A helical minibinder against bacterial glutaminyl-tRNA synthetase

The starting design was an 84-residue helical minibinder that rested its first two helices against a mostly loop-built patch on the target, a sequence annotated as bacterial glutaminyl-tRNA synthetase, possibly just one domain of it.

Target: MKYSLLFFVVFSLFLSCTPADTSLRLEDKIVEAACGQCQFQLKSEKQSCDLAIRVNGKAYFVDGSSIDDHGDAHAADGFCQRIRNARVTGEISKGRFHAESFQVLPLE

Starting binder: SVEDELYGFRNRPIFLKAYFERLRRNPPPGFKEKIERALRVLRESFEEYVEAARRAGLLSEEDIELIEEIRRMIEELKREIEAA

The predicted pose of the binder on its target:
Amino acid sequence: MKYSLLFFVVFSLFLSCTPADTSLRLEDKIVEAACGQCQFQLKSEKQSCDLAIRVNGKAYFVDGSSIDDHGDAHAADGFCQRIRNARVTGEISKGRFHAESFQVLPLE
Amino acid sequence: SVEDELYGFRNRPIFLKAYFERLRRNPPPGFKEKIERALRVLRESFEEYVEAARRAGLLSEEDIELIEEIRRMIEELKREIEAA
């Protein structure tokens, strides 16, 4: 069965090359936080500032905390104007960060 | 990239304008000064970035065109705030 053996080999290689659907957990980790559209070049259909984090060179929009939870986003120290540091706990999955806690750190 | 950073700066006057329009319907105390400060911070950050990129030799002709578009957006928003 020549085609049967080739099918198994191709199928096995295909399974070995499938992208893993993985999540990454952040626990008490300091990350960059800002407006994703303004500071991290994230795209969305909304024309508004949405809270995002950047960690290890990659940026993710945030669920579980909103940009307005952390003061005036348009103030001089606000997320639309600059990048801030935040201490976070949560999970990166499906291209988003799901915050269990989100604490904006003081300016240095 | 320079292009990515400039698109981020292009978003900021758009979002600040949307914020300004929301607040002007029922203005809080100090509304105008608050929005003017936000625009000043935006402009200063933008021009600082542009100068750094220019000194590094990183600006293409397309980047210069986008910079001028952003400058026009900032000036138009300034006029709208002053007229309110």
């Amino acid at each position: 069965m020549k085609y049967s053996l080739l099918f198994f080999v191709v199928f096995s290689l295909f399974l070995s090359c499938t992208p893993a659907d993985t999540s990454l957990r952040l626990e008490d980790k300091i990350v960059e936080a800002a407006c994703g559209q303004c500071q991290f070049q994230l795209k969305s259909e909304k024309q508004s500032c949405d809270l995002a984090i950047r960690v290890n060179g990659k940026a993710y929009f945030v669920d579980g905390s909103s940009i307005d939870d952390h003061g005036d986003a348009h103030a001089a120290d606000g997320f639309c104007q600059r990048i801030r540091n935040a201490r976070v706990t949560g999970e990166i999955s499906k291209g988003r960060f799901h915050a269990e806690s989100f604490q904006v750190l003081p300016l240095e | 990239s320079v292009e990515d950073e400039l698109y981020g700066f292009r978003n900021r006057p758009i979002f600040l304008k949307a914020y300004f329009e929301r607040l002007r319907r029922n203005p809080p105390p100090g509304f105008k000064e608050k929005i003017e400060r936000a625009l000043r911070v935006l402009r200063e950050s933008f021009e600082e970035y542009v100068e750094a990129a220019r000194r590094a030799g990183l600006l293409s002709e397309e980047d210069i065109e986008l910079i001028e578009e952003i400058r026009r957006m900032i000036e138009e928003l300034k006029r709208e705030i002053e007229a309110a």

On the binder's first helix, Phe15 lay against target Gln37, Cys38, Gln47, Ser48 and Cys49, while Asn11, Arg12 and Tyr19 supplied hydrogen bonds. The second helix reached target Asp72, Ala76 and Gln81. All structures and outcomes here are predictions, with no affinity measurements behind them. Each mutant was compared with its parent, the best design up to that point, and every mutation was in the binder.

The first mutant, Tyr19His, was predicted to boost binding and became the parent. On helix one, the tyrosine had hydrogen-bonded to target Asp72 and leaned on target His74. Histidine kept only the His74 contact, and binder Lys34 lost its salt bridge to Asp72. These losses do not explain the gain, though they suggest that Asp72 was dispensable.

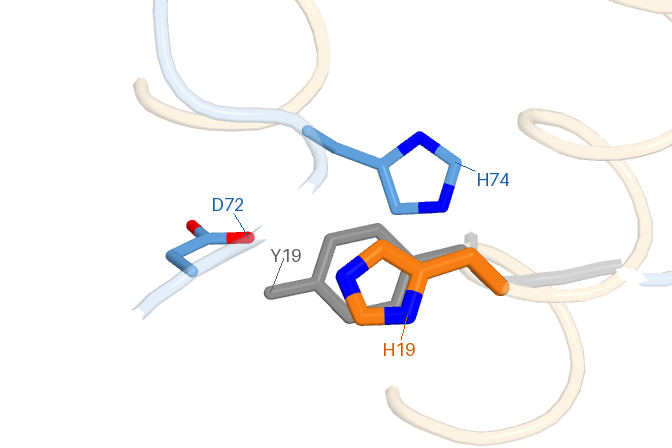
Tyr19His beside target Asp72 and His74, with the old side chain in gray, the new one in orange and target residues in blue. Each close-up shows one of several predicted models, with close polar atoms joined by dashes; the text follows the consensus of the predictions, so the two can differ.

Glu5Arg, Arg12Asp and Ala38Lys together greatly underperformed in silico. No reliable binding mode emerged. Arg12 had hydrogen-bonded to target Cys80 and Gln81, and Ala38, on helix two, had nestled against target His74. A short acid may have served the first site poorly, or a long lysine crowded the second.

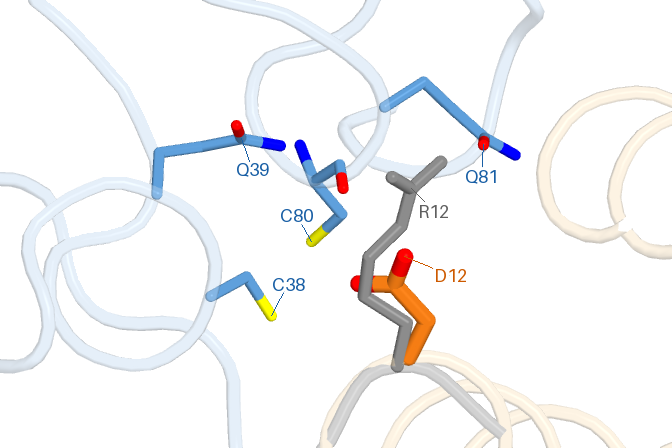
Arg12Asp, overlaid on the parent's pose, with target Cys38, Cys80 and Gln81.

Gly8Asp with Phe15Ile and Leu16Ala was computed to be strongly unfavorable. The model could not place this mutant with confidence. Phe15 had covered the target's cysteine-rich patch and Leu16 had touched target His74, so shrinking both plausibly removed useful nonpolar surface, while Asp8 added a charge near target Cys38.

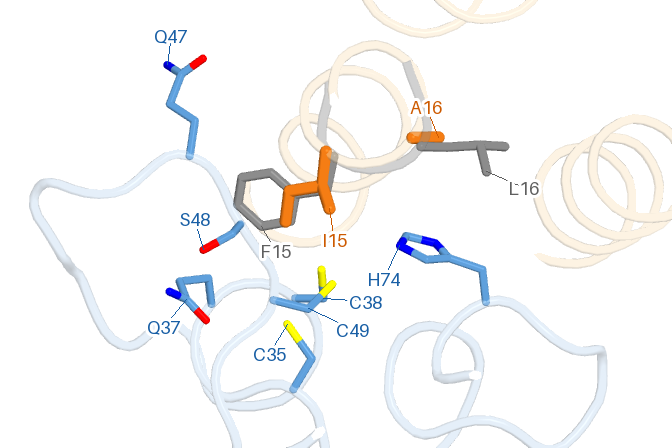
Phe15Ile and Leu16Ala, superimposed on the parent's pose, near target Cys38, Cys49 and His74.

The mutant with Arg12Gln, Arg37Glu and Ala38Ser outperformed the parent in silico, and all three mutations were carried forward. Gln12 stayed against target Cys38 but gave up the arginine's hydrogen bonds. On helix two, Glu37 gained a contact with target Ala76, and Ser38 added hydrogen bonds to the backbone of target His74 and Ala76. A small hydroxyl suits a loop with exposed backbone, although this mutant could not separate the contributions.

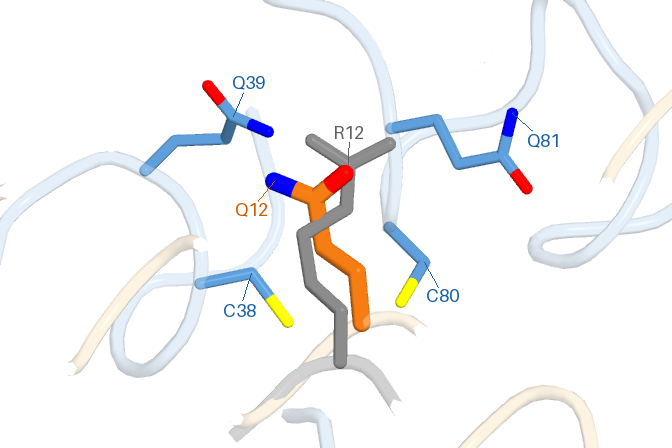
Arg12Gln with target Cys38, Cys80 and Gln81.

Combining Phe15Met, Glu37Thr and Leu42Ile was predicted to diminish binding sharply. Met15 still reached target Gln47, Ser48 and Cys49, but no longer Cys38 or Cys80. Thr37 only grazed target Ala76, whereas Ile42 kept the leucine's contact with target Gln81. A flexible methionine probably covered the patch less well than a flat ring.

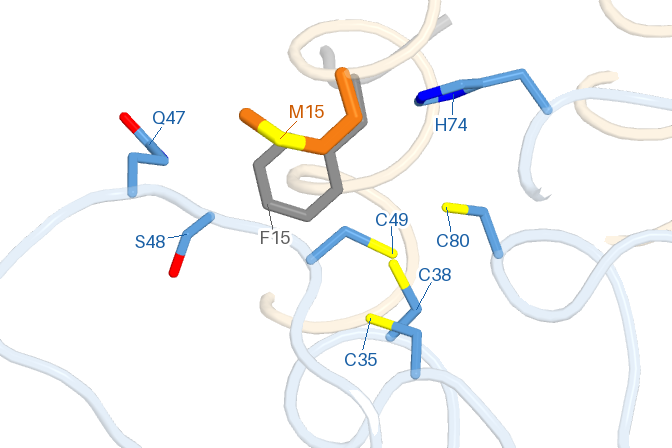
Phe15Met among target Cys38, Gln47, Ser48, Cys49 and Cys80.

Arg22Glu on its own was computed to be highly unfavorable. The arginine, on helix one, had merely brushed target His74, and the glutamate made no lasting contact. Binder Leu42 also slipped off target Gln81. Such small changes hardly explain the drop, but the charge reversal may have mattered at longer range.

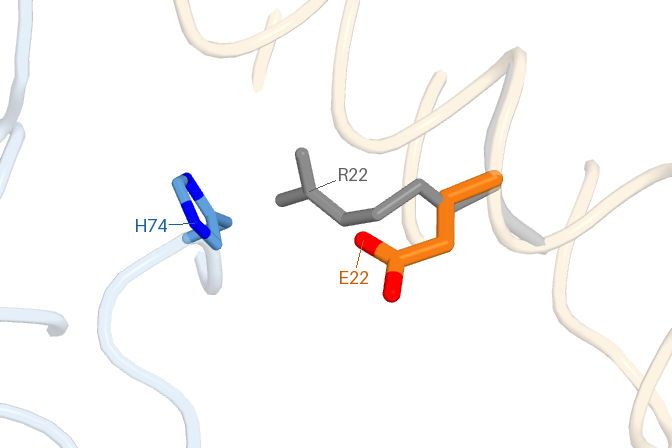
Arg22Glu near target His74.

Next, Asp4Lys, Asn11Trp and Leu42His underperformed by a wide margin in silico. The complex had no dependable arrangement. In the parent, Asp4 had rested on target Gln41, Leu42 on target Gln81, and Asn11 had hydrogen-bonded to the backbone of target Gln37. Trading that compact amide for a bulky indole was one plausible cause.

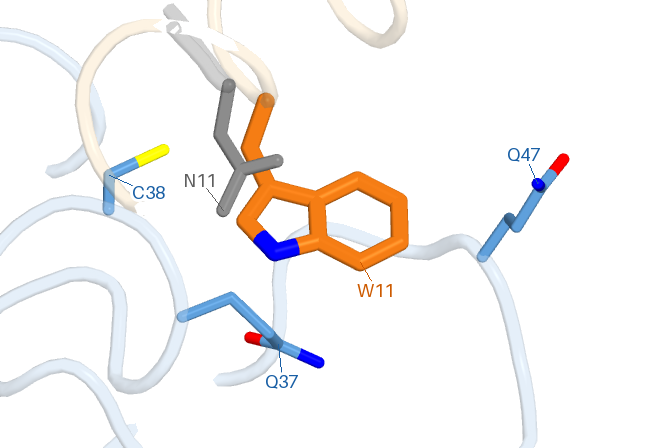
Asn11Trp with target Gln37, Cys38 and Gln47.

Glu5Gln, Phe9Met and Gln12Pro, all on helix one, were predicted to diminish binding. Gln5 gained a hydrogen bond to target Gln41, while Met9 and Pro12 met target Cys38 much as their predecessors had. However, binder Ser38 lost its backbone hydrogen bond to target Gln81, and binder Val41 left target Ala76. Proline may have distorted the helix and shifted its neighbor.

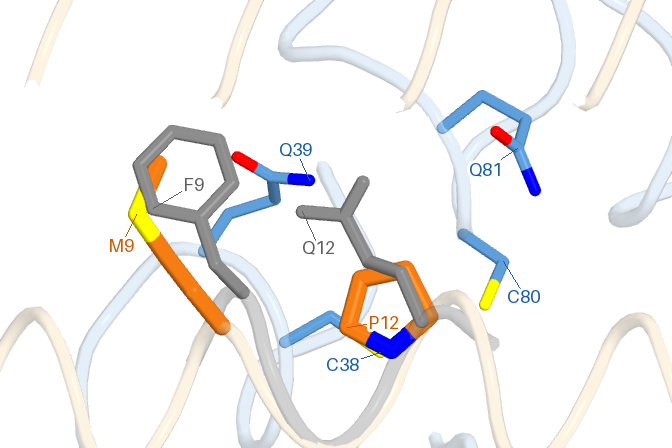
Gln12Pro and Phe9Met near target Cys38, Cys80 and Gln81.

For Leu16Met, His19Tyr and Leu42Ala, the computed effect was very unfavorable. No convincing pose was found. The mutant restored the tyrosine beside target His74, altered the nearby leucine and trimmed the side chain resting on target Gln81. Since the starting design had accommodated Tyr19, that reversal alone seemed an incomplete explanation.

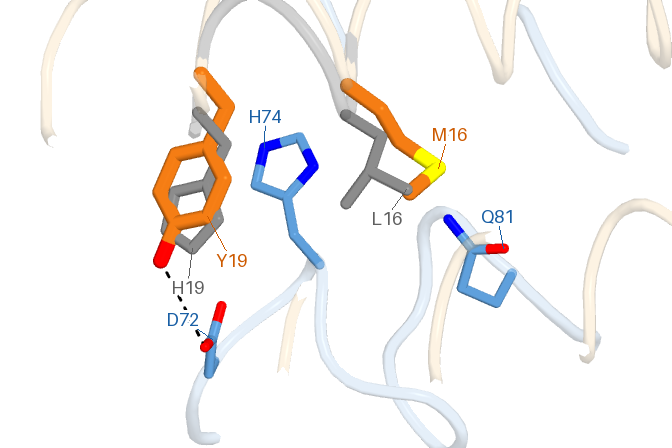
His19Tyr and Leu16Met with target Asp72, His74 and Gln81.

Gln12Ile, Phe15Tyr and Leu42Ser jointly brought a large predicted loss of binding. Ile12 stayed on target Cys38, and Tyr15 kept the ring's contacts while adding a hydrogen bond to the backbone of target Ser48. But Ser42 scarcely reached target Gln81, binder Ser38 lost its bond to that residue, and binder Val41 left target Ala76. The new hydrogen bond apparently could not compensate for a looser second helix.

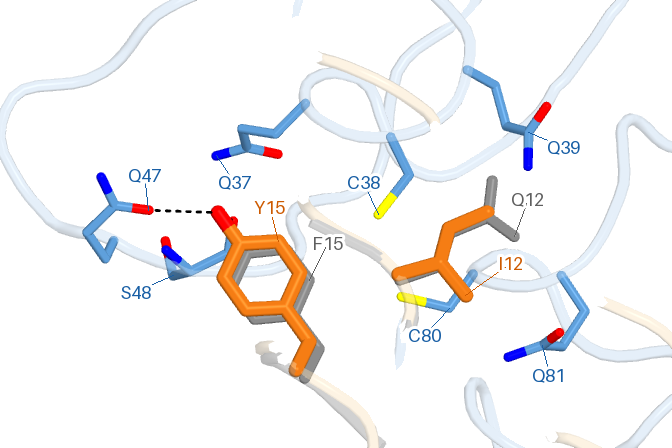
Phe15Tyr and Gln12Ile with target Cys38, Ser48, Cys80 and Gln81.

The single mutant Leu42Tyr badly underperformed in silico. Where leucine had sat against target Gln81, tyrosine made only glancing contact, and binder Phe15 lost touch with target Cys80. The larger ring may have fitted poorly and nudged the binder out of position.

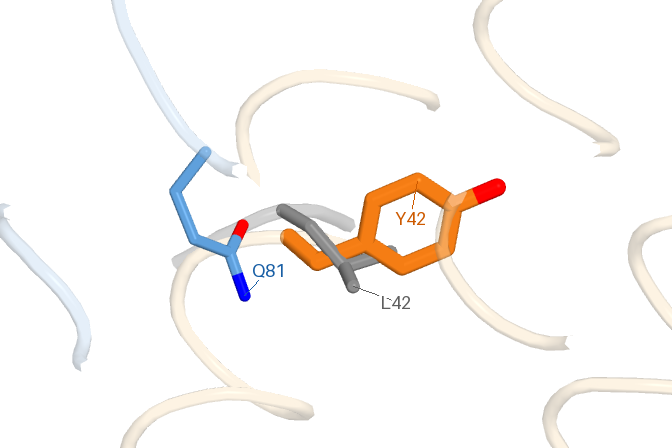
Leu42Tyr beside target Gln81.

Glu5Arg, Val41Ile and Ser45Arg were computed to be favorable, giving a new parent. Arg5 hydrogen-bonded to target Gln39, and the larger Ile41 reached target Gln81 as well as Ala76. Ser45 had made no stable contact, but Arg45 stretched from helix two to the backbone of target Ala76 and Gln81. Arginine is a long hydrogen-bond donor, well suited to loop carbonyls, and these gains presumably outweighed losses such as the bond from binder Ser38 to target Ala76.

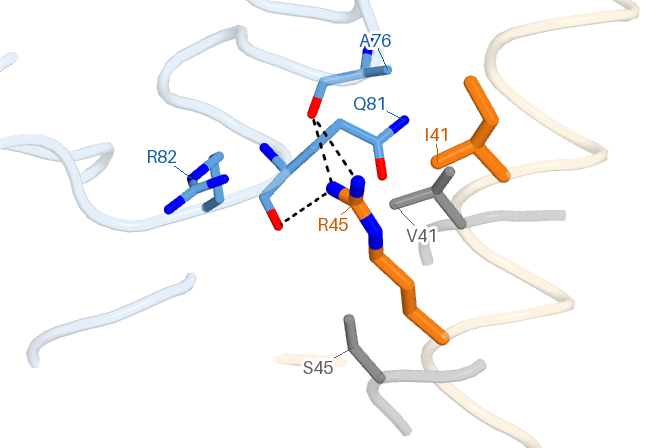
Val41Ile and Ser45Arg with target Ala76, Gln81 and Arg82.

Asp4Arg, Gly8Ile and Ile14Phe were predicted to diminish binding severely. Ile8 and Phe14 gained packing against target Gln39 and Gln47, respectively, but Arg4 drew back from target Gln41 and binder Gln12 left target Cys38. Binder Arg45 also came close to the like-charged target Arg82. Extra bulk along helix one may have pushed the interface out of alignment.

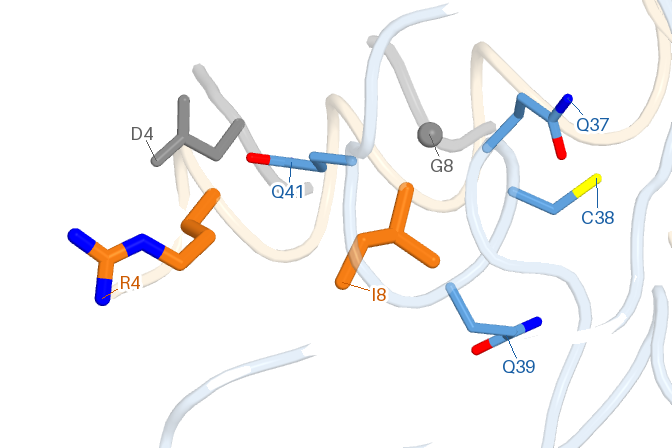
Gly8Ile and Asp4Arg near target Gln37, Cys38, Gln39 and Gln41.

With Phe15Val, Leu16Ala and Leu42Met, the mutant underperformed in silico. Val15 kept target Ser48 and Cys49 and picked up His74, but abandoned Cys35, Gln37, Cys38 and Gln47. Ala16 hardly reached target His74, and Met42 remained peripheral. Binder Asn11 and Gln12 found new backbone partners on the target, perhaps softening the loss of the ring.

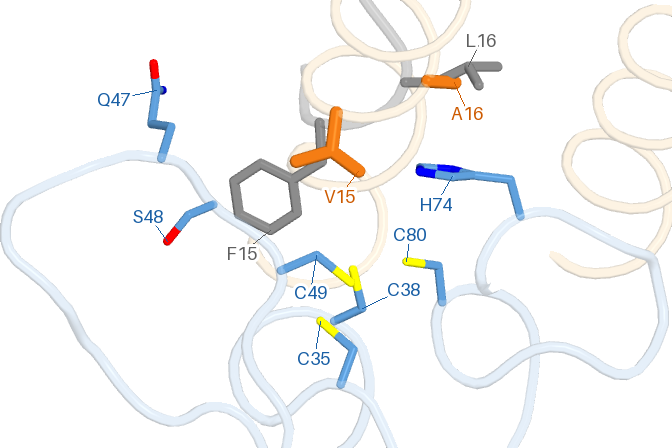
Phe15Val and Leu16Ala with target Cys38, Ser48, Cys49 and His74.

A steep fall in predicted binding followed Gly8Tyr, Phe15Leu and Leu16Lys. The binder's placement was left uncertain. These mutations put a large ring where glycine had skimmed target Gln37 and Cys38, removed the central aromatic, and introduced a charge beside target His74. Any of them could have disturbed the fit.

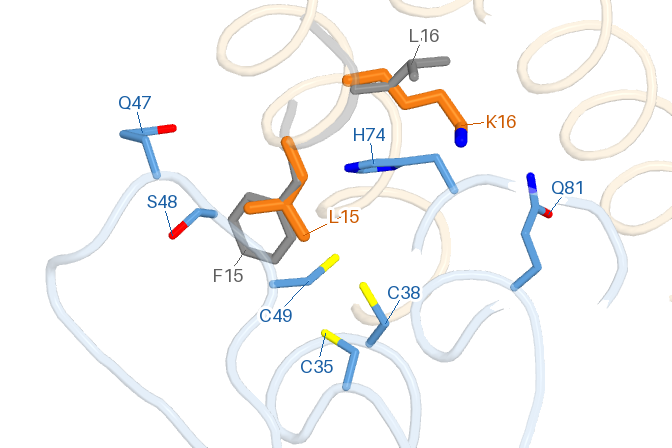
Phe15Leu and Leu16Lys, laid over the parent's pose, near target Cys38, Cys49 and His74.

Pro13Val, Phe31Leu and Met73Leu, one on each helix, were predicted to boost binding and were kept. None of these positions held a contact with the target before or after. Yet binder Gln12 now hydrogen-bonded to target Gln81 and the Cys80 backbone, although binder Ile41 let go of Gln81. The benefit was probably indirect, from a more regular first helix without its proline or from repacking within the binder.

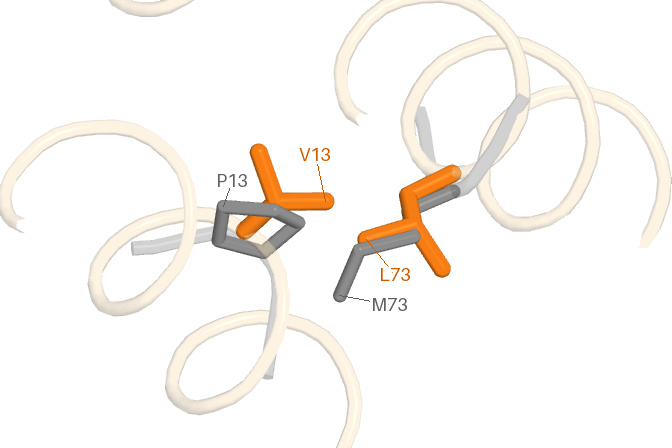
Pro13Val and Met73Leu, with no target residue near enough to be drawn.

Asp4His, Ile14Gln and Arg22Ser were computed to be markedly unfavorable. His4 and Gln14 preserved the contacts with target Gln41 and Gln47, while Ser22 lost the arginine's faint touch on target Gln47 and Ser48. The contacts offered little explanation, though removing Arg22 had coincided with a large drop before.

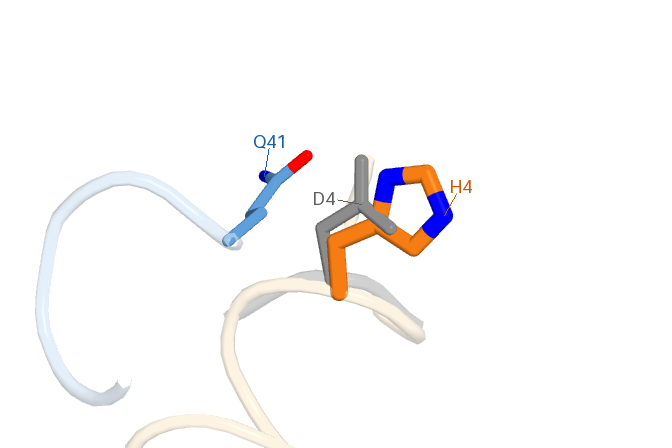
Asp4His beside target Gln41.

Ser38Val alone fell far short of the parent in silico. Serine had hydrogen-bonded to the backbone of target His74 and, through its own backbone, to target Gln81. Valine made neither bond and instead pressed against target Ala75, Ala76 and Gln81. Binder Ile14 and Leu16 lost their packing, and binder Arg45 approached target Arg82. This site appeared to prefer a small hydroxyl to a branched hydrocarbon.

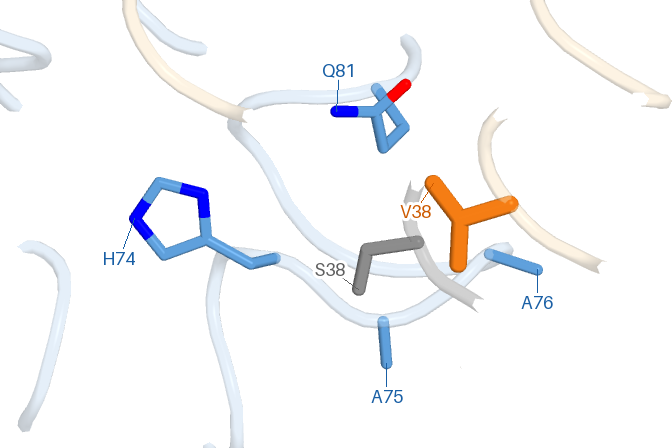
Ser38Val with target His74, Ala75, Ala76 and Gln81.

The best design overall was therefore the mutant that introduced Pro13Val, Phe31Leu and Met73Leu, on top of Tyr19His, Arg12Gln, Arg37Glu, Ala38Ser, Glu5Arg, Val41Ile and Ser45Arg. It far outperformed the starting design in silico, with a confidently modelled interface.

Final binder: SVEDRLYGFRNQVIFLKAHFERLRRNPPPGLKEKIEESLRILRERFEEYVEAARRAGLLSEEDIELIEEIRRLIEELKREIEAA

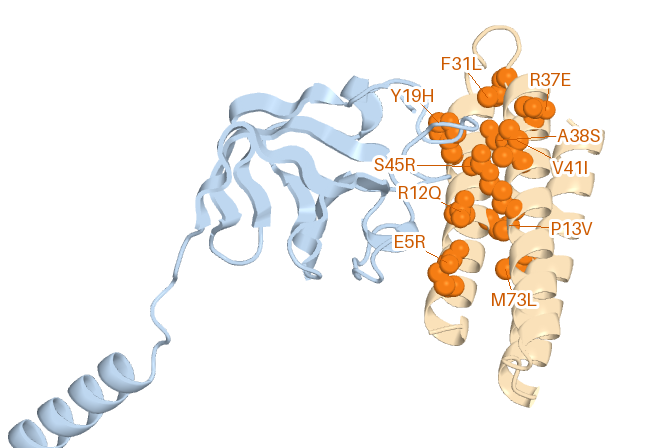
The final complex, with the target in pale blue, the binder in pale orange and side chains that differ from the start as orange spheres.

So what did this target want? On helix one, the predictions favored phenylalanine at position 15, spread over target Cys35, Cys38, Cys49 and their neighbors; every mutant replacing it did worse, though each carried other mutations too. They also favored amides at 11 and 12, bonding to the backbone of target Gln37 and Cys80, and leucine at 16 with histidine at 19 against target His74. On helix two, they favored a small hydroxyl at 38, an aliphatic side chain at 41 against target Ala76, and a long donor at 45, with the serine and arginine both gripping the target's loop backbone.

The clearest changes to avoid, each tested alone, were glutamate at 22, valine at 38 and tyrosine at 42. Combined mutants also argued against enlarging Gly8, putting proline in helix one, or letting Arg45 drift toward target Arg82. Overall, the predictions favored a snug aromatic center surrounded by hydrogen bonds to the target's backbone.